# Shaping a nanobody against a DUF6984 domain

A tryptophan on a β-strand, flanked by hydrophobic and charged side chains, marks the site studied here on a DUF6984 domain-containing protein from Bacteroidota.

Target sequence: MAERREVREEELVLVKHLIQLGGENPSDFELPMMVDDYENAVMGSINFTEPEKSPYKGDIVQVVYRDVDRVPVVITLTKNENNEILDMDFWKKDFSKLQQYPKPEDVQIFNNNGLV

Starting nanobody: QVQLQESGGGLVQAGGSLRLSCAASGHTSSINSMGWFRQAPGKEREFVGAIYRIFDTTSYADSVKDRFTISRDNAKNTVYLEMNNLKPEDTAVYYCAASERLRSLFREPDGYDYWGQGTQVTVSS

In silico complex, binder last:
Amino acid sequence: MAERREVREEELVLVKHLIQLGGENPSDFELPMMVDDYENAVMGSINFTEPEKSPYKGDIVQVVYRDVDRVPVVITLTKNENNEILDMDFWKKDFSKLQQYPKPEDVQIFNNNGLV
Amino acid sequence: QVQLQESGGGLVQAGGSLRLSCAASGHTSSINSMGWFRQAPGKEREFVGAIYRIFDTTSYADSVKDRFTISRDNAKNTVYLEMNNLKPEDTAVYYCAASERLRSLFREPDGYDYWGQGTQVTVSS
């Protein structure tokens, strides 16, 4: 695959929704039109900003949905120290290929505190 | 900041067992995942297995599946690697790694933020 590609509409729609769920405003972020797929990213993870540009700062939000195979997928949206969107990471519990990309209405906030 | 210290390495005969420990100190409540990697002489560092806080999930490299088990003792902030039916091919320096992020890059060293110094495991035939 090419290292950078145009962002897909479904990815843009999702990232804007996740920014809002995280309590921030999408207009406060410059969303790139070009993204990178993660190397070996069968689960759908992408970088909006090159990781070497600025270090990871923190998570904006984590959400969860169930893929069509009923396996949970946790999606984490992150930002770097320049307050740019860094990546949208898909973590599927069985590490299998992502079957269906979620619509905004499919995801719910995932509270990491319940995992302690 | 998180510090990791491996222990429990040593010399063992083929077919034997060994348990490695990885003690975490510092801001350990921030750790989302921990992994084990190994590096044999002249080889690249390779993934052994990982454990995540969420869903009590573990994953293993195919070469160690069914022989190695990762477990966690939260009271001690320690993760273990139980290695059974050891083979000479398992000889390596074993490294513990941790990430503050939940990451899909769990099989790659780049997916981890903190590393221990390593502990030598030598399996004699």

All structures and outcomes are computed estimates of the interface, and none has been tested by experiment. Residues are numbered sequentially along each chain, without an antibody numbering scheme.

That tryptophan is the target's W91. In the starting design, the binder's CDR2 covers W91 and nearby target residues, including P72, K93, F95 and F110. CDR3 also meets W91 and F95, and makes polar contacts with the target's S45, D87 and D89. Each mutant of the binder is made from the best design so far and compared with it.

## 1. F55→H + F106→L

F55→H + F106→L gives a large predicted loss. In the starting binder, F55 of CDR2 lies against the target's P72, V74, W91, K93 and F110, while F106 of CDR3 meets target F95. The mutant cannot be placed reliably, so its contacts are unknown. A polar histidine may suit this largely hydrophobic patch poorly, but the two mutations cannot be separated.

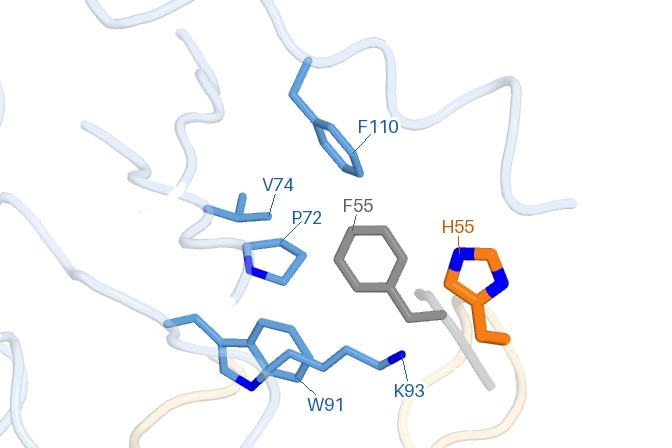
F55→H laid onto the earlier pose, with the old side chain gray, the new one orange, and target P72, V74, W91, K93 and F110 blue. These views use one predicted model apiece and draw its polar contacts as dashes; some don't hold up in repeat predictions, and the text doesn't count them.

## 2. Y52→I + F55→Y

The predicted effect of Y52→I + F55→Y is positive, and both CDR2 mutations are carried forward. I52 keeps the tyrosine's contacts with target W91 and F95. Y55 retains target P72, W91, K93 and F110 but no longer reaches V74. These contacts do not explain the gain, which could come from either mutation.

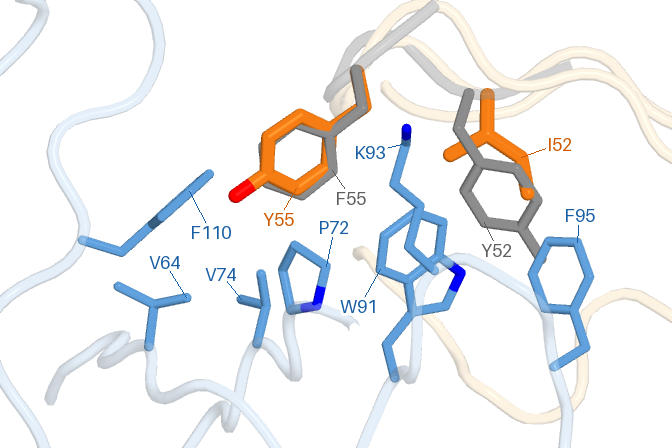
Y52→I and F55→Y among target residues including P72, W91, K93, F95 and F110.

## 3. R101→Y + S104→Y

With R101→Y + S104→Y, predicted affinity decreases sharply. Beforehand, R101 in CDR3 rests on target Y56 and forms a salt bridge with D87, while the binder's S104 hydrogen-bonds to target S45 and D89. No dependable pose emerges for the mutant. Losing the charge and crowding the serine's position are both plausible causes.

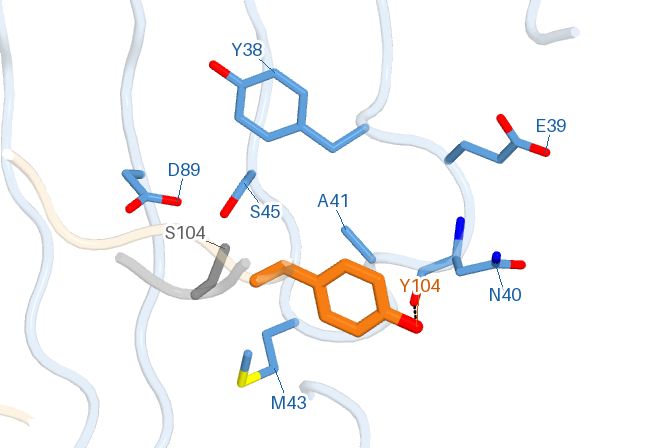
S104→Y near target Y38, N40, M43, S45 and D89.

## 4. I52→F

I52→F makes the modelled interaction stronger and yields the new best design so far. Like isoleucine, the phenylalanine sits against target W91 and F95, and its flat ring probably fits these aromatic partners better than a branched chain does. The gain comes even though the binder's Y55 loses contact with target F110.

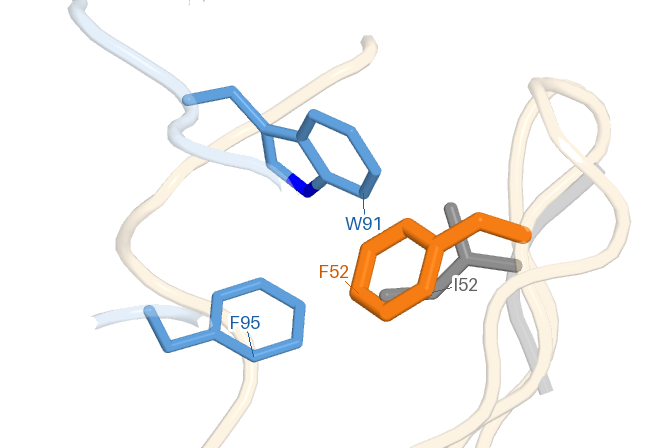
I52→F beside target W91 and F95.

## 5. F52→V + Y55→Q + T58→I + R101→K

The mutant F52→V + Y55→Q + T58→I + R101→K is far inferior by the score, and its placement is uncertain. It removes the rings facing target W91, F95, P72 and K93, along with the arginine paired with target D87, although lysine preserves the charge. The binder's T58 only grazes target F95 to begin with. Lost aromatic packing is a likely contributor, but no mutation is isolated.

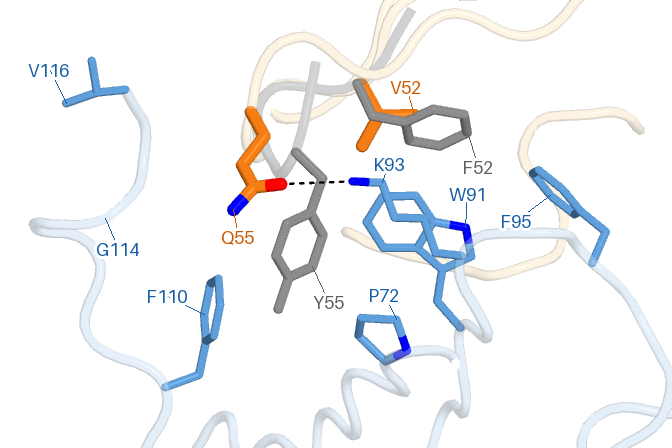
Y55→Q and F52→V with target P72, W91, K93, F95 and F110.

## 6. F52→V + R53→V + T57→V + R103→T

F52→V + R53→V + T57→V + R103→T has a strongly negative predicted effect. V52 still meets target W91 and F95, V57 adds target K93 to those same partners, and T103 gains a hydrogen bond to target D89. However, binder positions 53, 54 and 55 lose contact with target L115, W91 and P72, respectively, and Y55 now touches L115. CDR2 appears to settle less favorably despite the new contacts.

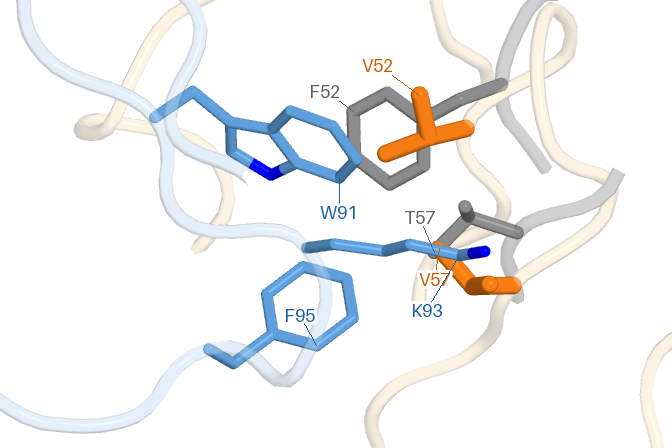
T57→V and F52→V beside target W91, K93 and F95.

## 7. R53→M + F106→L

After R53→M + F106→L, the modelled interaction gets much weaker. R53 had rested on target L115 and F106 on target F95, and neither replacement holds a steady contact. The binder's T57 also leaves F95, while its R107 comes into contact there. Either the lost charge in CDR2 or the rearranged packing around F95 could be responsible.

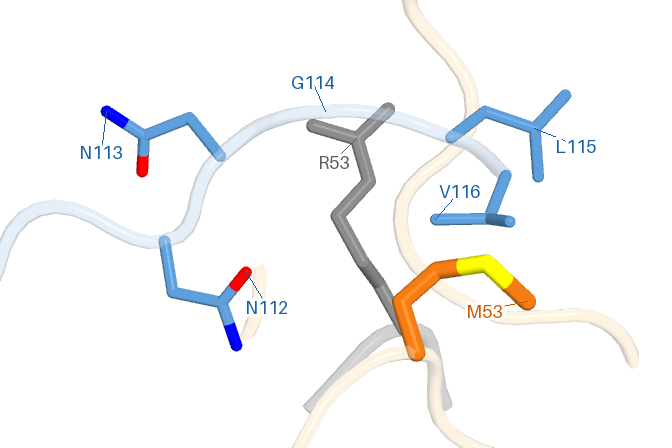
R53→M near the target segment from N112 to V116.

## 8. N32→E + M34→V + R53→K + I54→A

Predicted affinity increases with N32→E + M34→V + R53→K + I54→A, and all four mutations are kept. In CDR1, E32 hydrogen-bonds to target N112, which the asparagine only brushed, while position 34 still makes no steady contact. In CDR2, K53 trades target L115 for N112, lying against it and hydrogen-bonding to its backbone.

The smaller A54 keeps target W91 but gives up F110 and N112, and the binder's Y55 exchanges W91 for F110. The new hydrogen bonds are an attractive explanation, though the credit belongs to the group.

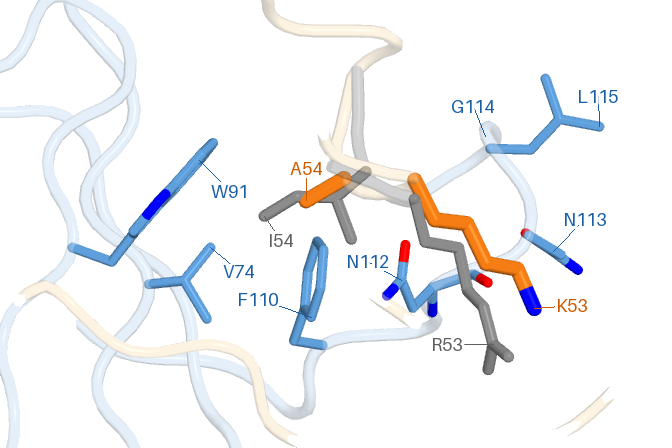
I54→A and R53→K with target V74, W91, F110, N112 and L115.

## 9. Y55→R + S104→E

Y55→R + S104→E brings a large predicted loss. R55 keeps only target K93, abandoning P72 and F110. E104 loses the serine's bonds to target D89 and instead hydrogen-bonds to V42, M43, S45 and F90. Each new side chain brings a like charge toward an old partner, arginine toward K93 and glutamate toward D89, which may outweigh the added bonds.

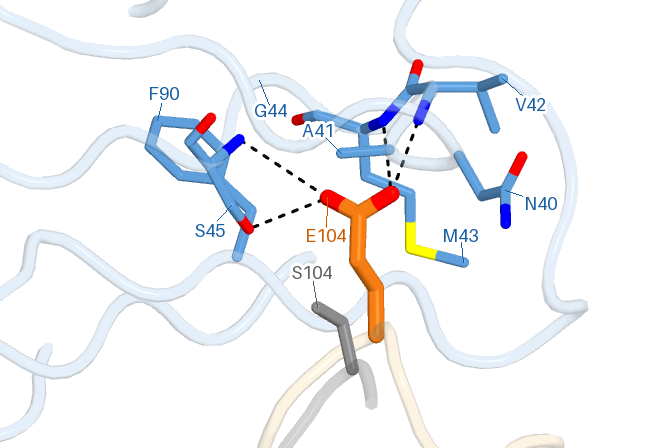
S104→E among target A41, V42, M43, S45 and F90.

## 10. F52→Y + T57→N + L102→P + S104→R

For F52→Y + T57→N + L102→P + S104→R, predicted affinity decreases steeply, and no trustworthy pose is found. In the best design so far, binder F52, T57 and L102 all touch target W91, with L102 also reaching target V74 and S104 bonding to target D89. Proline may distort CDR3 and arginine may be too bulky, but neither idea is tested separately.

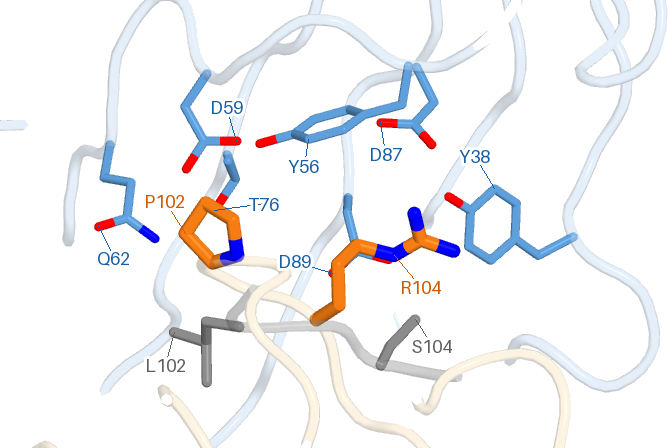
S104→R and L102→P laid onto the earlier pose, near target Y38, Y56, D87 and D89.

## 11. S59→E + F106→L

S59→E + F106→L leaves predicted affinity about the same and is not adopted. Both positions stay in contact with target F95, and the binder's Y55 regains target W91. Tolerance of L106 here suggests that its companion mutations mattered more in mutants 1 and 7, although the backgrounds differ.

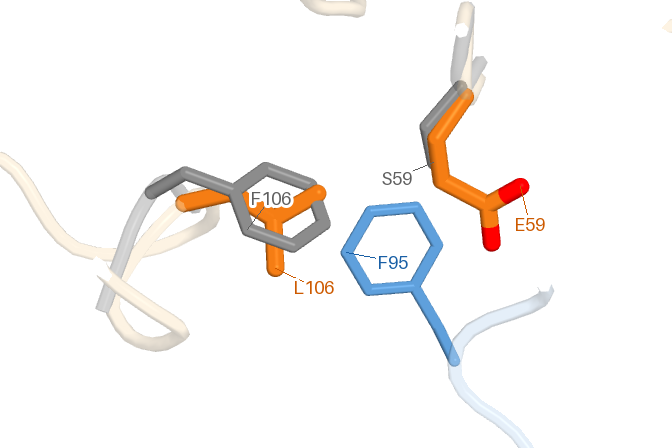
S59→E and F106→L around target F95.

## 12. T57→F + F106→Y

The predicted effect of T57→F + F106→Y is negative. F57 keeps the threonine's target partners, W91, K93 and F95, and Y106 remains on F95. Yet the binder's F52 and S59 both lose their contact with F95, suggesting that the added bulk displaces neighbors from the ring they share.

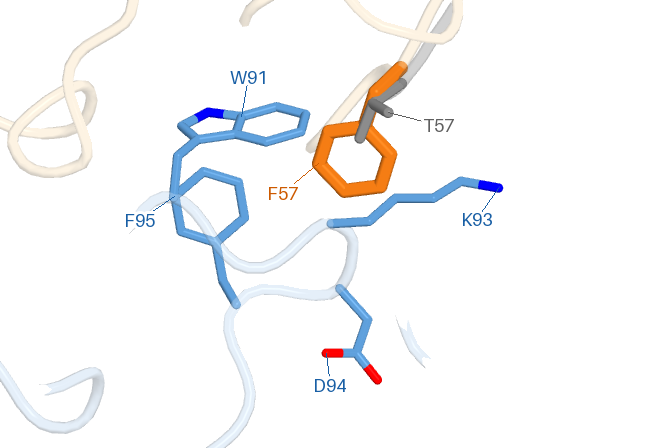
T57→F beside target W91, K93, D94 and F95.

## 13. F106→Y

On its own, F106→Y is essentially neutral by the score, so F106 stays. Either ring lies against target F95, and the hydroxyl adds no new contact. This points to T57→F, alone or in combination, as the source of the preceding loss.

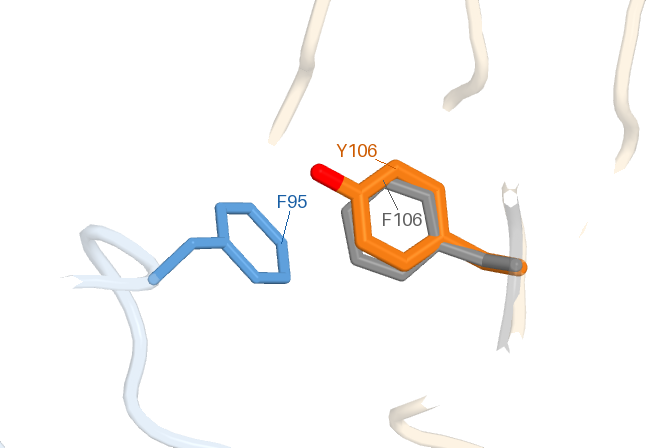
F106→Y next to target F95.

## 14. F52→V + S104→A

F52→V + S104→A weakens the modelled interaction. V52 reaches target W91 but no longer F95. A104 keeps the backbone hydrogen bond to target D89 but lacks the hydroxyl for the side-chain bond. Elsewhere in the binder, T57 loses target K93 and Y55 gains target W91. Both mutations remove a contact, so either may contribute.

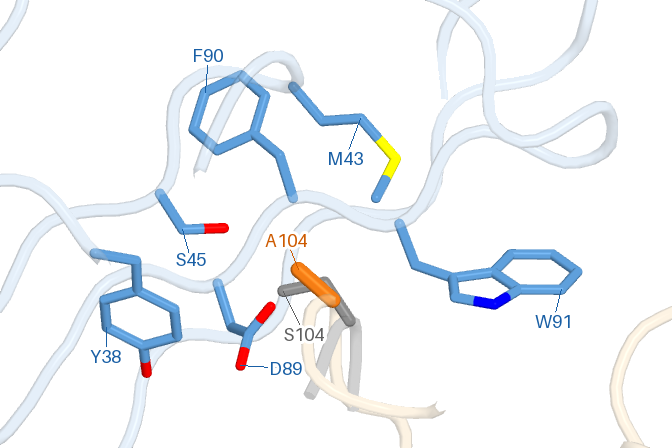
S104→A with target Y38, M43, S45, D89, F90 and W91.

## 15. A54→F + S104→Y

A54→F + S104→Y proves far inferior by the score. F54 spreads across target P72, V74, W91, K93 and F110, while the binder's Y55 loses P72 and F110. Y104 reaches target Y38, N40 and M43 but keeps only the backbone bond to D89. The larger residues seem to win their contacts at the expense of existing ones.

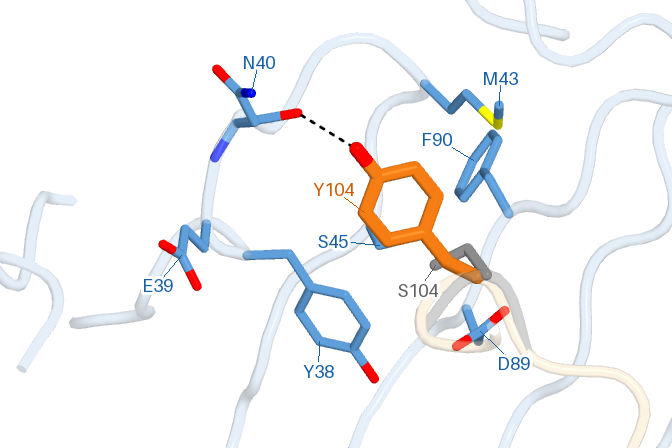
S104→Y among target Y38, N40, M43, S45 and D89.

## 16. R103→V

R103→V produces a predicted loss. This CDR3 arginine only skims target D89 and W91, and valine skims W91 alone. However, the neighboring binder residue S104 loses its backbone hydrogen bond to D89. A β-branched side chain may shift the loop backbone, which would explain why a position with so little direct contact matters.

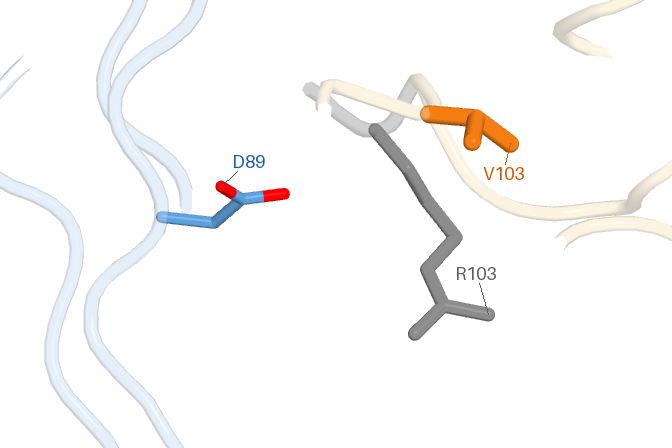
R103→V near target D89.

## 17. F106→S

With F106→S, the modelled interaction is about unchanged, and the mutation is not retained. Serine makes only glancing contact with target W91 and F95. The binder's R107 takes up contact with F95 as T57 leaves it, and binder K53 stops packing against target N112. The ring at 106 appears dispensable, perhaps because R107 compensates.

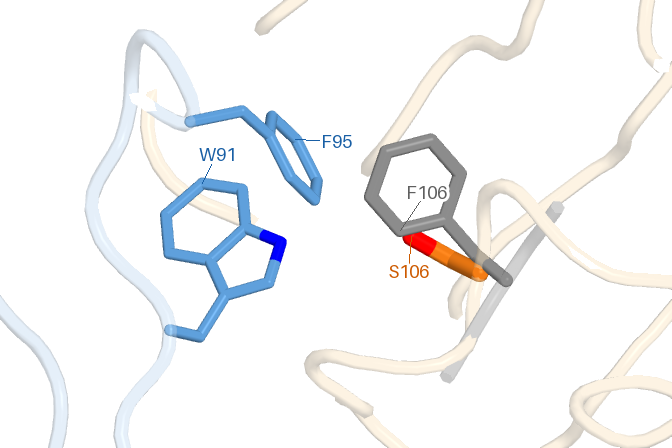
F106→S beside target W91 and F95.

## 18. F52→Y

Predicted affinity decreases with F52→Y. Both rings meet target W91 and F95, so the contacts do not account for the difference. The added hydroxyl may be costly to accommodate in a hydrophobic spot where it finds no hydrogen-bond partner on the target.

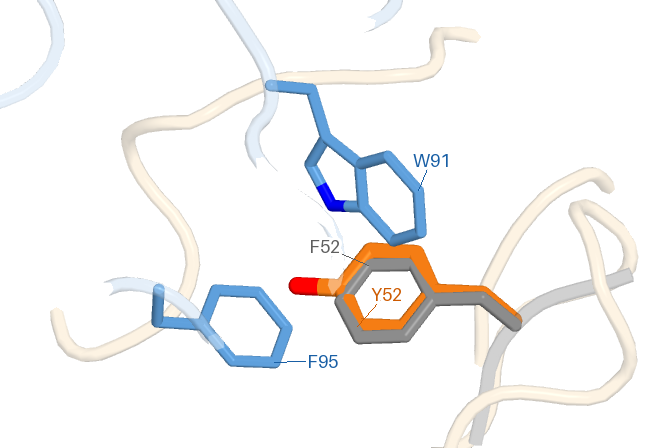
F52→Y against target W91 and F95.

## What the target wants from a binder

The best design overall is mutant 8, which builds on mutants 2 and 4 and shows a large predicted gain over the start. Its net mutations are N32→E + M34→V + Y52→F + R53→K + I54→A + F55→Y.

Final nanobody: QVQLQESGGGLVQAGGSLRLSCAASGHTSSIESVGWFRQAPGKEREFVGAIFKAYDTTSYADSVKDRFTISRDNAKNTVYLEMNNLKPEDTAVYYCAASERLRSLFREPDGYDYWGQGTQVTVSS

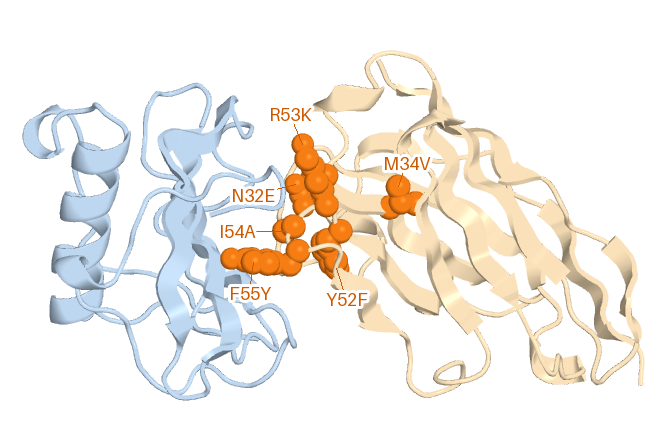
The final complex, with the target pale blue, the binder pale orange, and side chains that differ from the start as orange spheres.

The predictions favor close hydrophobic packing around target W91 and F95. At binder position 52, phenylalanine is superior to both isoleucine and tyrosine in direct comparisons. Around it, the favored binder has compact residues at 54 and 57, leucine at 102 against target V74 and W91, and an aromatic ring at 55 against target P72, K93 and F110.

Polar contacts border this core. The binder's E32 and K53 hydrogen-bond to target N112, and its small S104 bonds to target D89 through both backbone and side chain, apparently supported by R103. Binder R101 lies against target Y56, although its initial salt bridge is absent from the final model. Position 106 is permissive, accepting tyrosine or serine with little predicted change.

The predictions argue against valine at 103 and, on the evidence of combined mutations only, against large rings at 54 or 57, histidine, glutamine or arginine at 55, and every tested replacement of S104. Across these mutants, extra contacts tend to bring no predicted gain when they disturb the aromatic packing of CDR2 or the bonds to target D89.